Side-chain swaps in an antibody against tetratricopeptide repeat protein 9C

The starting design was an antibody Fv modelled against a mostly helical surface of tetratricopeptide repeat protein 9C. All structures and binding changes here were computed predictions, not measurements.

Target: MEKRLQEAQLYKEEGNQRYREGKYRDAVSRYHRALLQLRGLDPSLPSPIPNLGPQGPALTPEQENVLHTTQTDCYNNLAACLLQMEPVNYERVREYSQKVLERQPDNAKALYRAGVAFFHLQDYDQARHYLLAAINRQPKGESKG

Starting design: VH: QVQLQESGPGLVKPSETLSLTCTVSGFSVRNDFWHWVRQAPGKGLEWLGVIFGLGLKQYNTPFTSRLTISVDTSKNQFSLKLSSVTAADTAVYYCARLFSPSDIHWGQGTLVTVSS VL: EIVLTQSPDFQSVTPKEKVTITCRASQSVSNLLHWYQQKPDQSPKLLIKHASTLQSGIPSRFSGSGSGTDFTLTINSLEAEDAATYYCQQDKSLPVTFGQGTKLEIK

The two are predicted to dock like this:
């Protein structure tokens, strides 16, 4: 259990390194591997094996926080990677940004990326909605009330 | 009520840059999509591009190498620059607010003539 | 790019008669089709939004119908002040496109 959380965080950091090097496809691969390690630990996801009891002890509140934070960071970084690639898969950018917003509804970067994705998907009403929300969530100095 | 007003030089020399500004009143330029459209004398309407107040933008394909649209939130304005102009760029230029469900608004238009 | 083709290009019409202008889209625009009236030296004036929604201050003799690819602007009893050029416009996808225009004149 703790080993899988640590492996997921390691894959996330490897993804971050590839992102900093501009190797966006490699970064995406690493973030997906991180998410795969977390999938079997996430109690909010359906078990792929019905009637099998818990695979191990329940997560502690601290471990649950690490799980969700790591998942959210991976989705956030995936959306950022996809926007740097050609062609941009805007449907995936929207999907990953919305997963961040499930846990962090005020995340300005995720709101902005969702808005950008909807804009390129030709849903201009949703694009305006998310872009306005991003404006209203800017931290320090950049926030407009 | 929202009002849009174009301003800029009415005469531009060939090969130079056409530069126009749209002043928005009664609404924050940060908070919507803003468009440029032009109409050559006796011709139809041609969409040039759009910008959202944070800078997200898209240009019509024939103009991608020559067109720049920008926003100045401190002046509540958005602007158009079209480089390397020719006589074919002579037109009435409109700024506009076009995407539904927002109320649609057009500026009065400003004629720009490209001539030596 | 979505091409909008209007018909007719030009029509000379007797006052009080019914006028029908069509707009055909090269692919579906759903109901994201709008109608404008433009008089000389003026900006376009919105008449109909979303295929059929009459705008405030526009006379009830104007109406719009259609969805998808085929749209119609109707003027039920033409008035002299309706002499103008009419454009359809879509904002389903970028670039925003306009029909080539239909010029109405009074006989």
């Amino acid at each position: 259990m703790e080993k899988r959380l640590q492996e997921a965080q390691l894959y996330k950091e490897e993804g971050n390194q590839r992102y900093r090097e501009g190797k966006y496809r490699d970064a995406v691969s690493r973030y997906h591997r991180a998410l795969l390690q977390l999938r079997g630990l996430d109690p909010s996801l359906p078990s792929p094996i019905p009637n099998l009891g818990p695979q191990g002890p329940a997560l502690t509140p601290e471990q649950e926080n690490v799980l969700h934070t790591t998942q959210t960071d991976c989705y956030n970084n995936l959306a950022a990677c996809l926007l740097q690639m050609e062609p941009v898969n805007y449907e995936r950018v929207r999907e990953y940004s919305q997963k961040v917003l499930e846990r962090q509804p005020d995340n300005a970067k995720a709101l902005y990326r969702a808005g950008v994705a909807f804009f390129h998907l030709q849903d201009y009403d949703q694009a305006r909605h998310y872009l306005l929300a991003a404006i209203n969530r800017q931290p320090k100095g950049e926030s407009k009330g | 009520q929202v009002q849009l007003q174009e301003s800029g030089p009415g005469l531009v020399k060939p090969s130079e840059t056409l530069s126009l500004t749209c002043t928005v009143s009664g609404f924050s330029v940060r908070n919507d999509f803003w468009h440029w459209v032009r109409q050559a004398p006796g011709k139809g309407l041609e969409w040039l591009g759009v910008i959202f107040g944070l800078g997200l933008k898209q240009y019509n394909t024939p103009f991608t190498s020559r067109l720049t649209i920008s926003v100045d939130t401190s002046k509540n304005q958005f602007s158009l620059k079209l480089s390397s102009v020719t006589a074919a760029d002579t037109a009435v230029y409109y700024c506009a607010r076009l995407f539904s469900p927002s109320d649609i608004h057009w500026g009065q238009g400003t004629l720009v003539t490209v001539s030596s | 790019e979505i091409v909008l083709t209007q018909s007719p290009d030009f029509q000379s019409v007797t006052p009080k008669e019914k006028v029908t202008i069509t707009c055909r889209a090269s692919q579906s625009v759903s109901n994201l089709l709008h109608w404008y009236q433009q008089k000389p030296d003026q900006s376009p004036k919105l008449l109909i939004k979303h295929a059929s929604t009459l705008q405030s201050g526009i006379p009830s003799r104007f109406s719009g119908s259609g969805s998808g690819t085929d749209f119609t602007l109707t003027i039920n009893s033409l008035e002299a002040e309706d002499a103008a050029t009419y454009y359809c416009q879509q904002d389903k996808s970028l670039p925003v496109t306009f029909g080539q225009g239909t010029k109405l004149e009074i006989k």

Numbering runs sequentially along each chain. H: and L: mark the antibody's heavy and light chains, and target residues have no prefix.

H:Phe33, H:Val50, H:Leu56, H:Gln58 and L:Leu94 gathered around the target's Phe119, while H:Phe99 and L:Leu94 met Tyr124. H:Phe52 and H:Leu54 together covered Tyr112, Leu131 and Ile135. H:Asn31 rested on Leu132, H:Pro101 lay against Asp125, and H:Ser102 hydrogen-bonded to Arg128.

The first design, H:N31R, was expected to enhance affinity greatly. Like asparagine, the arginine in this first heavy-chain binding loop touched Leu132, but it also hydrogen-bonded to Asn136. Its greater reach probably suited this stretch of helix. The design became the running best.

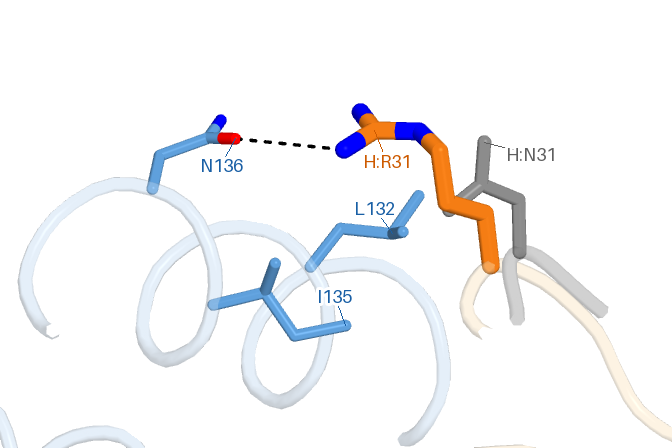
H:N31R beside Leu132, Ile135 and Asn136, with the old side chain gray, the new one orange and target residues blue. The close-ups each come from a single predicted structure, whose polar contacts are dashed; a bond that most other predictions lack is treated as absent in the text.

Pairing H:F99M with H:P101F in the third heavy-chain loop was predicted to be helpful. Methionine stayed against Tyr124, and where proline had met only Asp125, phenylalanine also reached Tyr124 and Arg128. That broader coverage may have outweighed lost contacts at H:Val50 and L:Ser93 and the approach of H:Arg97 to the similarly charged Arg128. Both swaps were carried forward, though neither was tested alone.

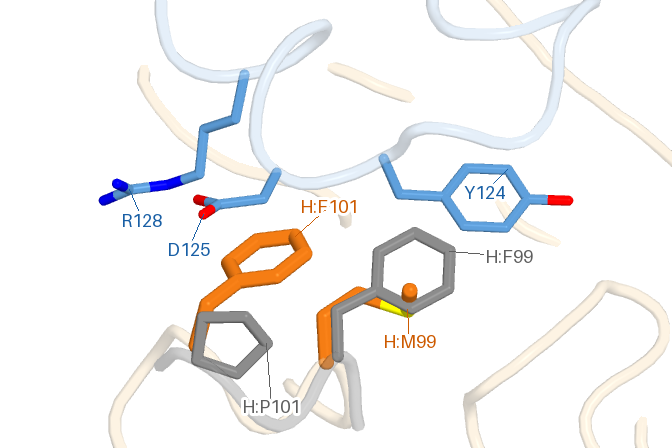
H:F99M and H:P101F with target Tyr124, Asp125 and Arg128.

H:Q58K, in the second heavy-chain loop, was predicted to be harmless but no improvement. Lysine leaned on Phe119 as glutamine had, suggesting that either side chain's carbon stem could serve. The running best kept glutamine.

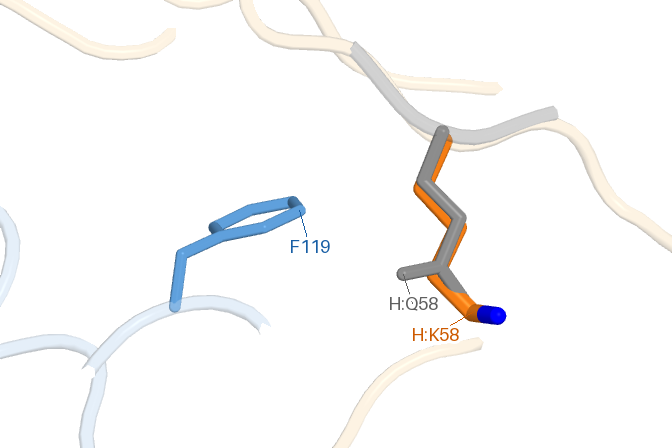
H:Q58K beside target Phe119.

Together, H:R31Y and H:L54V were expected to reduce affinity sharply. Tyrosine touched Leu132 and Ile135 but lacked the bond to Asn136, while the shorter valine lost leucine's hold on Tyr112 and Ile135. Uncovering that hydrophobic patch was a plausible cause, though the effects could not be separated. Neither swap was kept.

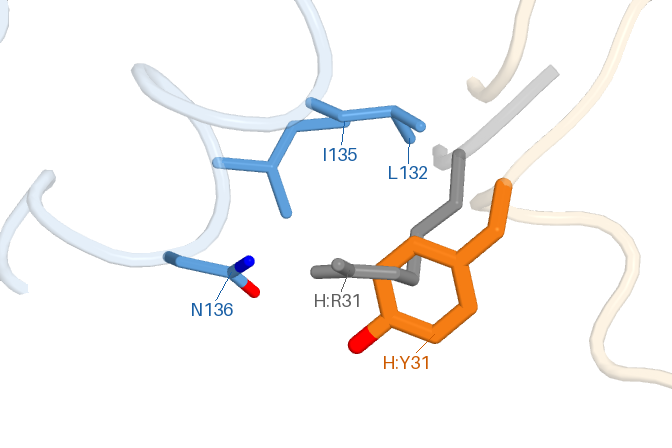
H:R31Y with target Leu132, Ile135 and Asn136.

The next design combined the reversal H:M99F with L:L32K and was expected to enhance affinity. Phenylalanine met Tyr124 just as methionine had, and neither residue at L:32, in the first light-chain loop, steadily touched the target. The contacts did not explain the gain. Both swaps entered the running best.

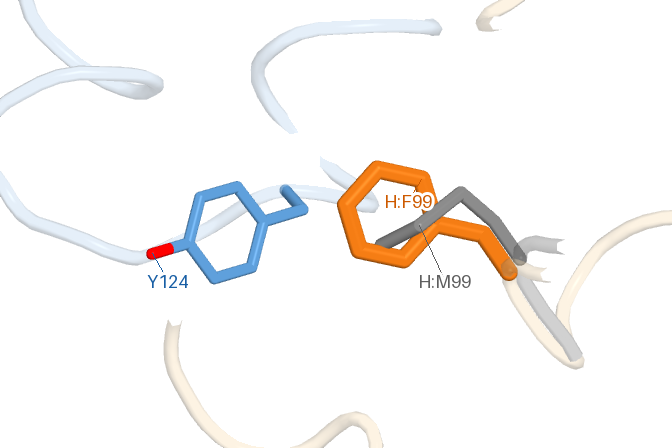
H:M99F beside target Tyr124.

H:F99W with H:F101I was predicted to be harmful. Tryptophan reached Phe119 as well as Tyr124, and L:Lys32 formed a salt bridge with Asp125, but isoleucine gave up Tyr124 and Arg128 and held only Asp125. Either the lost ring at H:101 or the extra bulk at H:99 could have been responsible, and the pair was dropped.

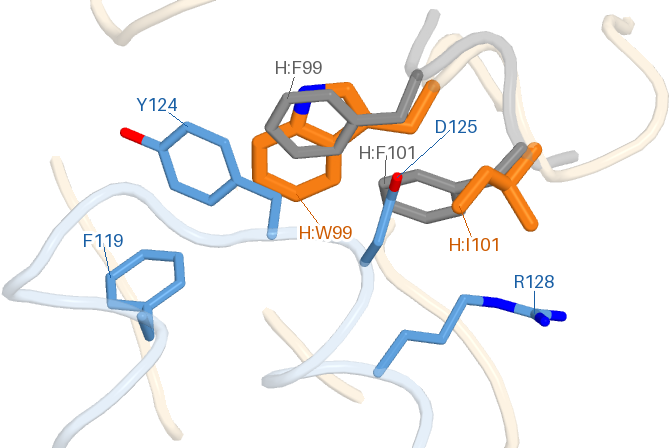
H:F99W and H:F101I among target Phe119, Tyr124, Asp125 and Arg128.

The single swap H:F52H was expected to reduce affinity. Phenylalanine had spanned Leu131 and Ile135, whereas histidine reached only Leu131. A hydrogen bond between H:Arg30 and Gln138 also disappeared. A smaller, more polar ring seemed a poorer partner for these aliphatic side chains, and phenylalanine stayed.

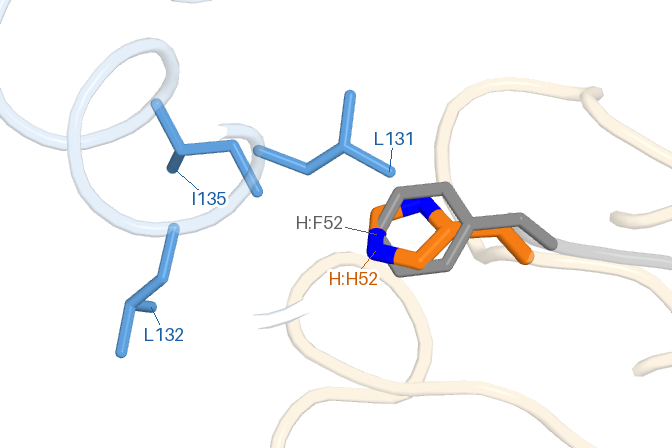
H:F52H with target Leu131, Leu132 and Ile135.

A design carrying H:R31G and L:L94Q was predicted to be very harmful. Glycine made a backbone hydrogen bond to Arg128 but had no side chain for Leu132 or Asn136. Glutamine, in the third light-chain loop, preserved leucine's contacts with Tyr124 and added a hydrogen bond there, yet let go of Phe119. The new bonds apparently could not repay the lost packing, and both swaps were discarded.

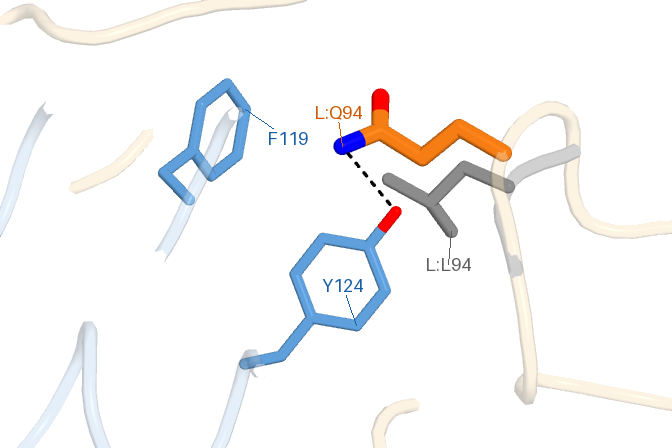
L:L94Q beside target Phe119 and Tyr124.

Combining H:F33T with H:R97F was expected to reduce affinity greatly. H:Phe33 had lain against Phe119 and Arg128, with H:Arg97 near the latter. The variant could not be placed reliably on the target, so its contacts offered no explanation. The running best stood.

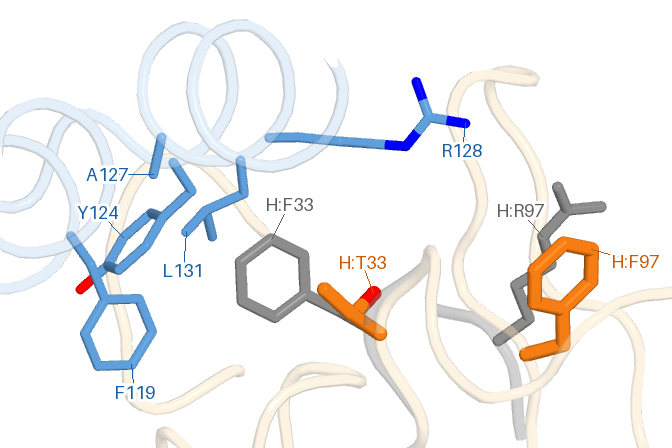
H:F33T and H:R97F, overlaid on the earlier design's pose, with target Phe119, Tyr124, Arg128 and Leu131.

L:S93I left predicted affinity about the same and was not adopted. Serine and isoleucine both merely grazed Gln122 and Tyr124, so a larger hydrophobic group probably found little to bury at this edge of the interface.

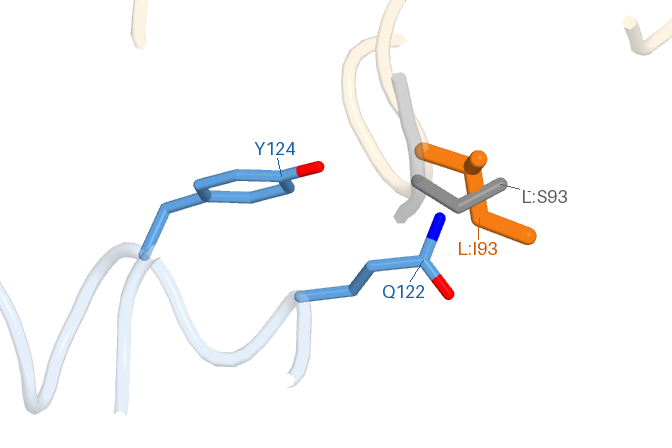
L:S93I near target Gln122 and Tyr124.

The swaps H:Q58W and H:S102K were jointly predicted to be harmless, without benefit. Tryptophan took over glutamine's contact with Phe119. Lysine pressed against Arg128, which serine by then only brushed, bringing like charges together as H:Arg97 ceased to crowd that residue. L:Ser93 regained Gln122, while H:Arg30 lost its bond to Gln138. Gains and losses may have cancelled, and neither swap was retained.

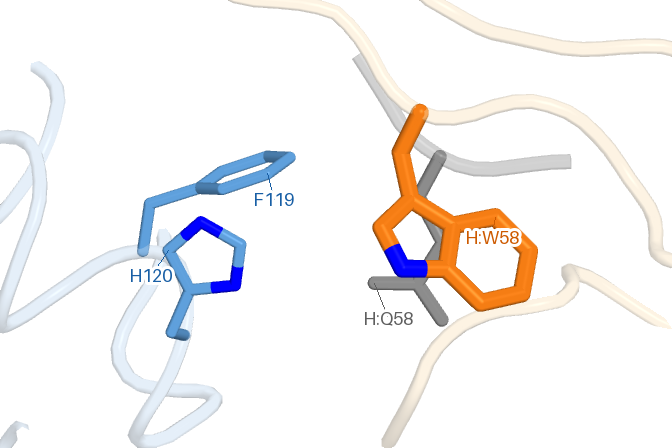
H:Q58W with target Phe119 and His120.

Little change in affinity was expected from H:R30L with H:F33Y. Leucine kept arginine's contact with Ile135 but could not bond to Gln138. Tyrosine preserved the ring's contacts with Phe119 and Arg128, and also touched Tyr124 and hydrogen-bonded to its backbone. With the packing largely conserved, this looked like an even trade, and the running best was unchanged.

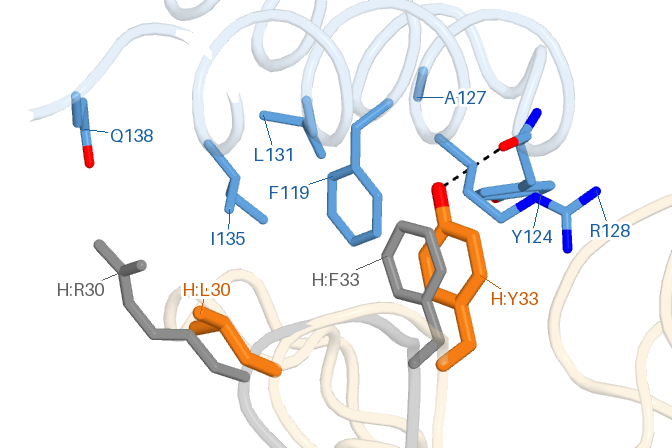
H:R30L and H:F33Y with target Phe119, Tyr124, Arg128, Ile135 and Gln138.

On its own, H:F33D was predicted to be very harmful. Aspartate hydrogen-bonded to Tyr124 and still touched Arg128, but lost Phe119. The antibody shifted, giving up contacts from H:Arg30 to Gln138, H:Arg31 to Leu132 and H:Phe52 to Ile135. The aromatic ring, which was retained, seemed to seat the wider interface in a way a small charged group could not.

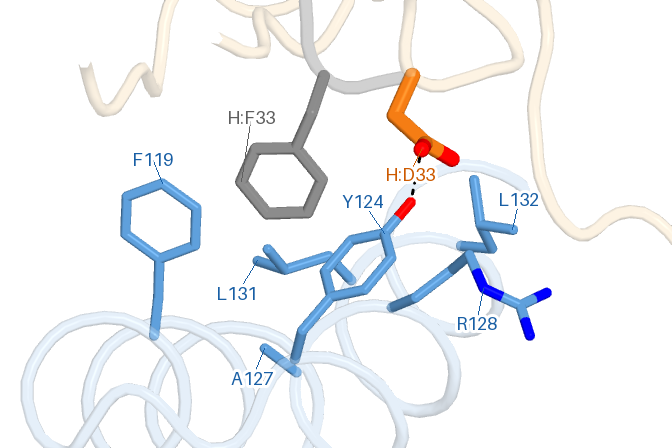
H:F33D among target Phe119, Tyr124, Arg128 and Leu132.

Introducing H:F27Y and H:D32Y was expected to reduce affinity. H:Phe27 had only skimmed Arg128, and its replacement made no steady contact. H:Asp32 had formed a salt bridge with Arg128, whereas tyrosine could only lie against it. Losing that charge pairing was the likelier cause, although it was not isolated. Both swaps were set aside.

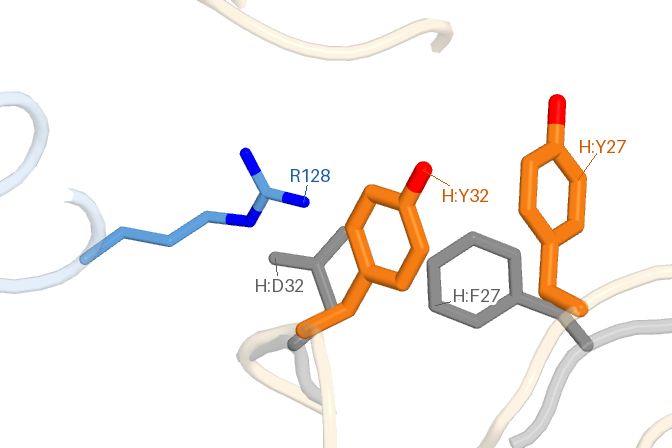
H:F27Y and H:D32Y near target Arg128.

H:L54I together with H:L56Y was predicted to be harmful and was not kept. Isoleucine maintained leucine's contacts with Tyr112 and Ile135. Tyrosine still met Val116 and Phe119 and added packing and a hydrogen bond with His120. Apart from H:Arg30 losing its bond to Gln138, the contacts gave little reason for the decline.

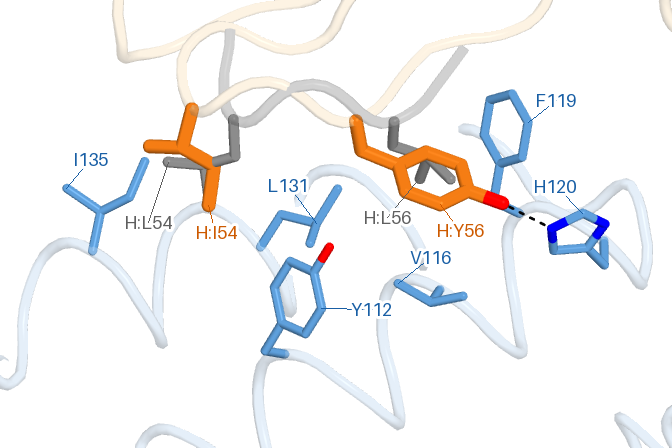
H:L54I and H:L56Y with target Tyr112, Val116, Phe119, His120 and Ile135.

Made alone, H:L56Y was expected to reduce affinity greatly. Tyrosine again added His120 to leucine's partners, so no lost contact explained the result. Perhaps its rigid, bulky ring fitted less comfortably over Val116 and Phe119. This implicated tyrosine in the previous design, where H:L54I appeared to have softened the harm. Leucine remained.

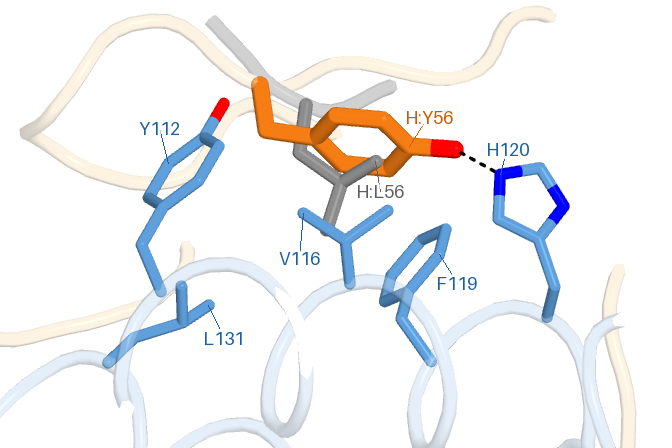
H:L56Y beside target Val116, Phe119 and His120.

The swap H:R31L was predicted to be harmless, but it did not displace the running best. Leucine kept Leu132 and added Ile135, while the bond to Asn136 vanished, as did that from H:Arg30 to Gln138. Extra hydrophobic packing could apparently stand in for these hydrogen bonds.

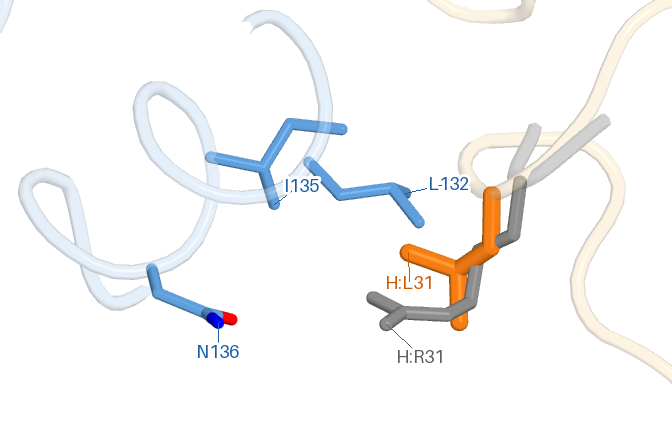
H:R31L with target Leu132, Ile135 and Asn136.

The best design overall was the fifth, which differed from the start by H:N31R, H:P101F and L:L32K. Its interface was confidently modelled, and its predicted affinity was far better than the starting design's.

Final design: VH: QVQLQESGPGLVKPSETLSLTCTVSGFSVRRDFWHWVRQAPGKGLEWLGVIFGLGLKQYNTPFTSRLTISVDTSKNQFSLKLSSVTAADTAVYYCARLFSFSDIHWGQGTLVTVSS VL: EIVLTQSPDFQSVTPKEKVTITCRASQSVSNKLHWYQQKPDQSPKLLIKHASTLQSGIPSRFSGSGSGTDFTLTINSLEAEDAATYYCQQDKSLPVTFGQGTKLEIK

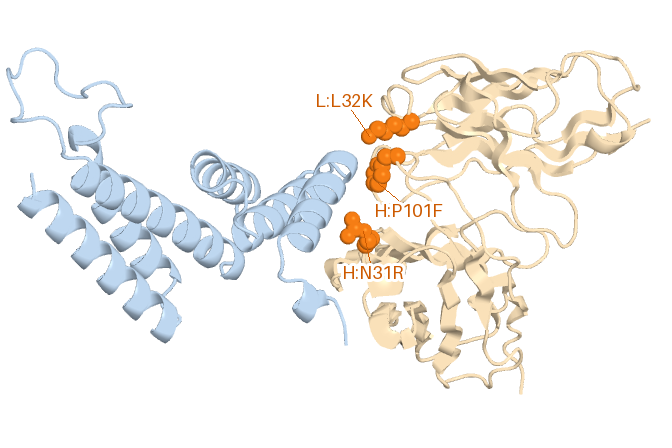
The final complex, with the target pale blue, the antibody pale orange and side chains that differ from the start as orange spheres.

For this target, the predictions favored hydrophobic coverage of Phe119, Tyr124 and the helical face bearing Leu131, Leu132 and Ile135. That meant an aromatic ring at H:33, phenylalanine at H:52, leucine at H:56, and arginine or leucine rather than asparagine at H:31. Less directly, paired swaps supported phenylalanines at H:99 and H:101 against Tyr124, leucines at H:54 and L:94, and aspartate at H:32 opposite Arg128. The contribution of L:Lys32 remained unresolved, while H:58 and L:93 tolerated the changes tried.

The predictions disfavored small or polar replacements in the hydrophobic core, and tyrosine at H:56. An added hydrogen bond was no reliable sign of improvement, especially when it came at the expense of existing packing.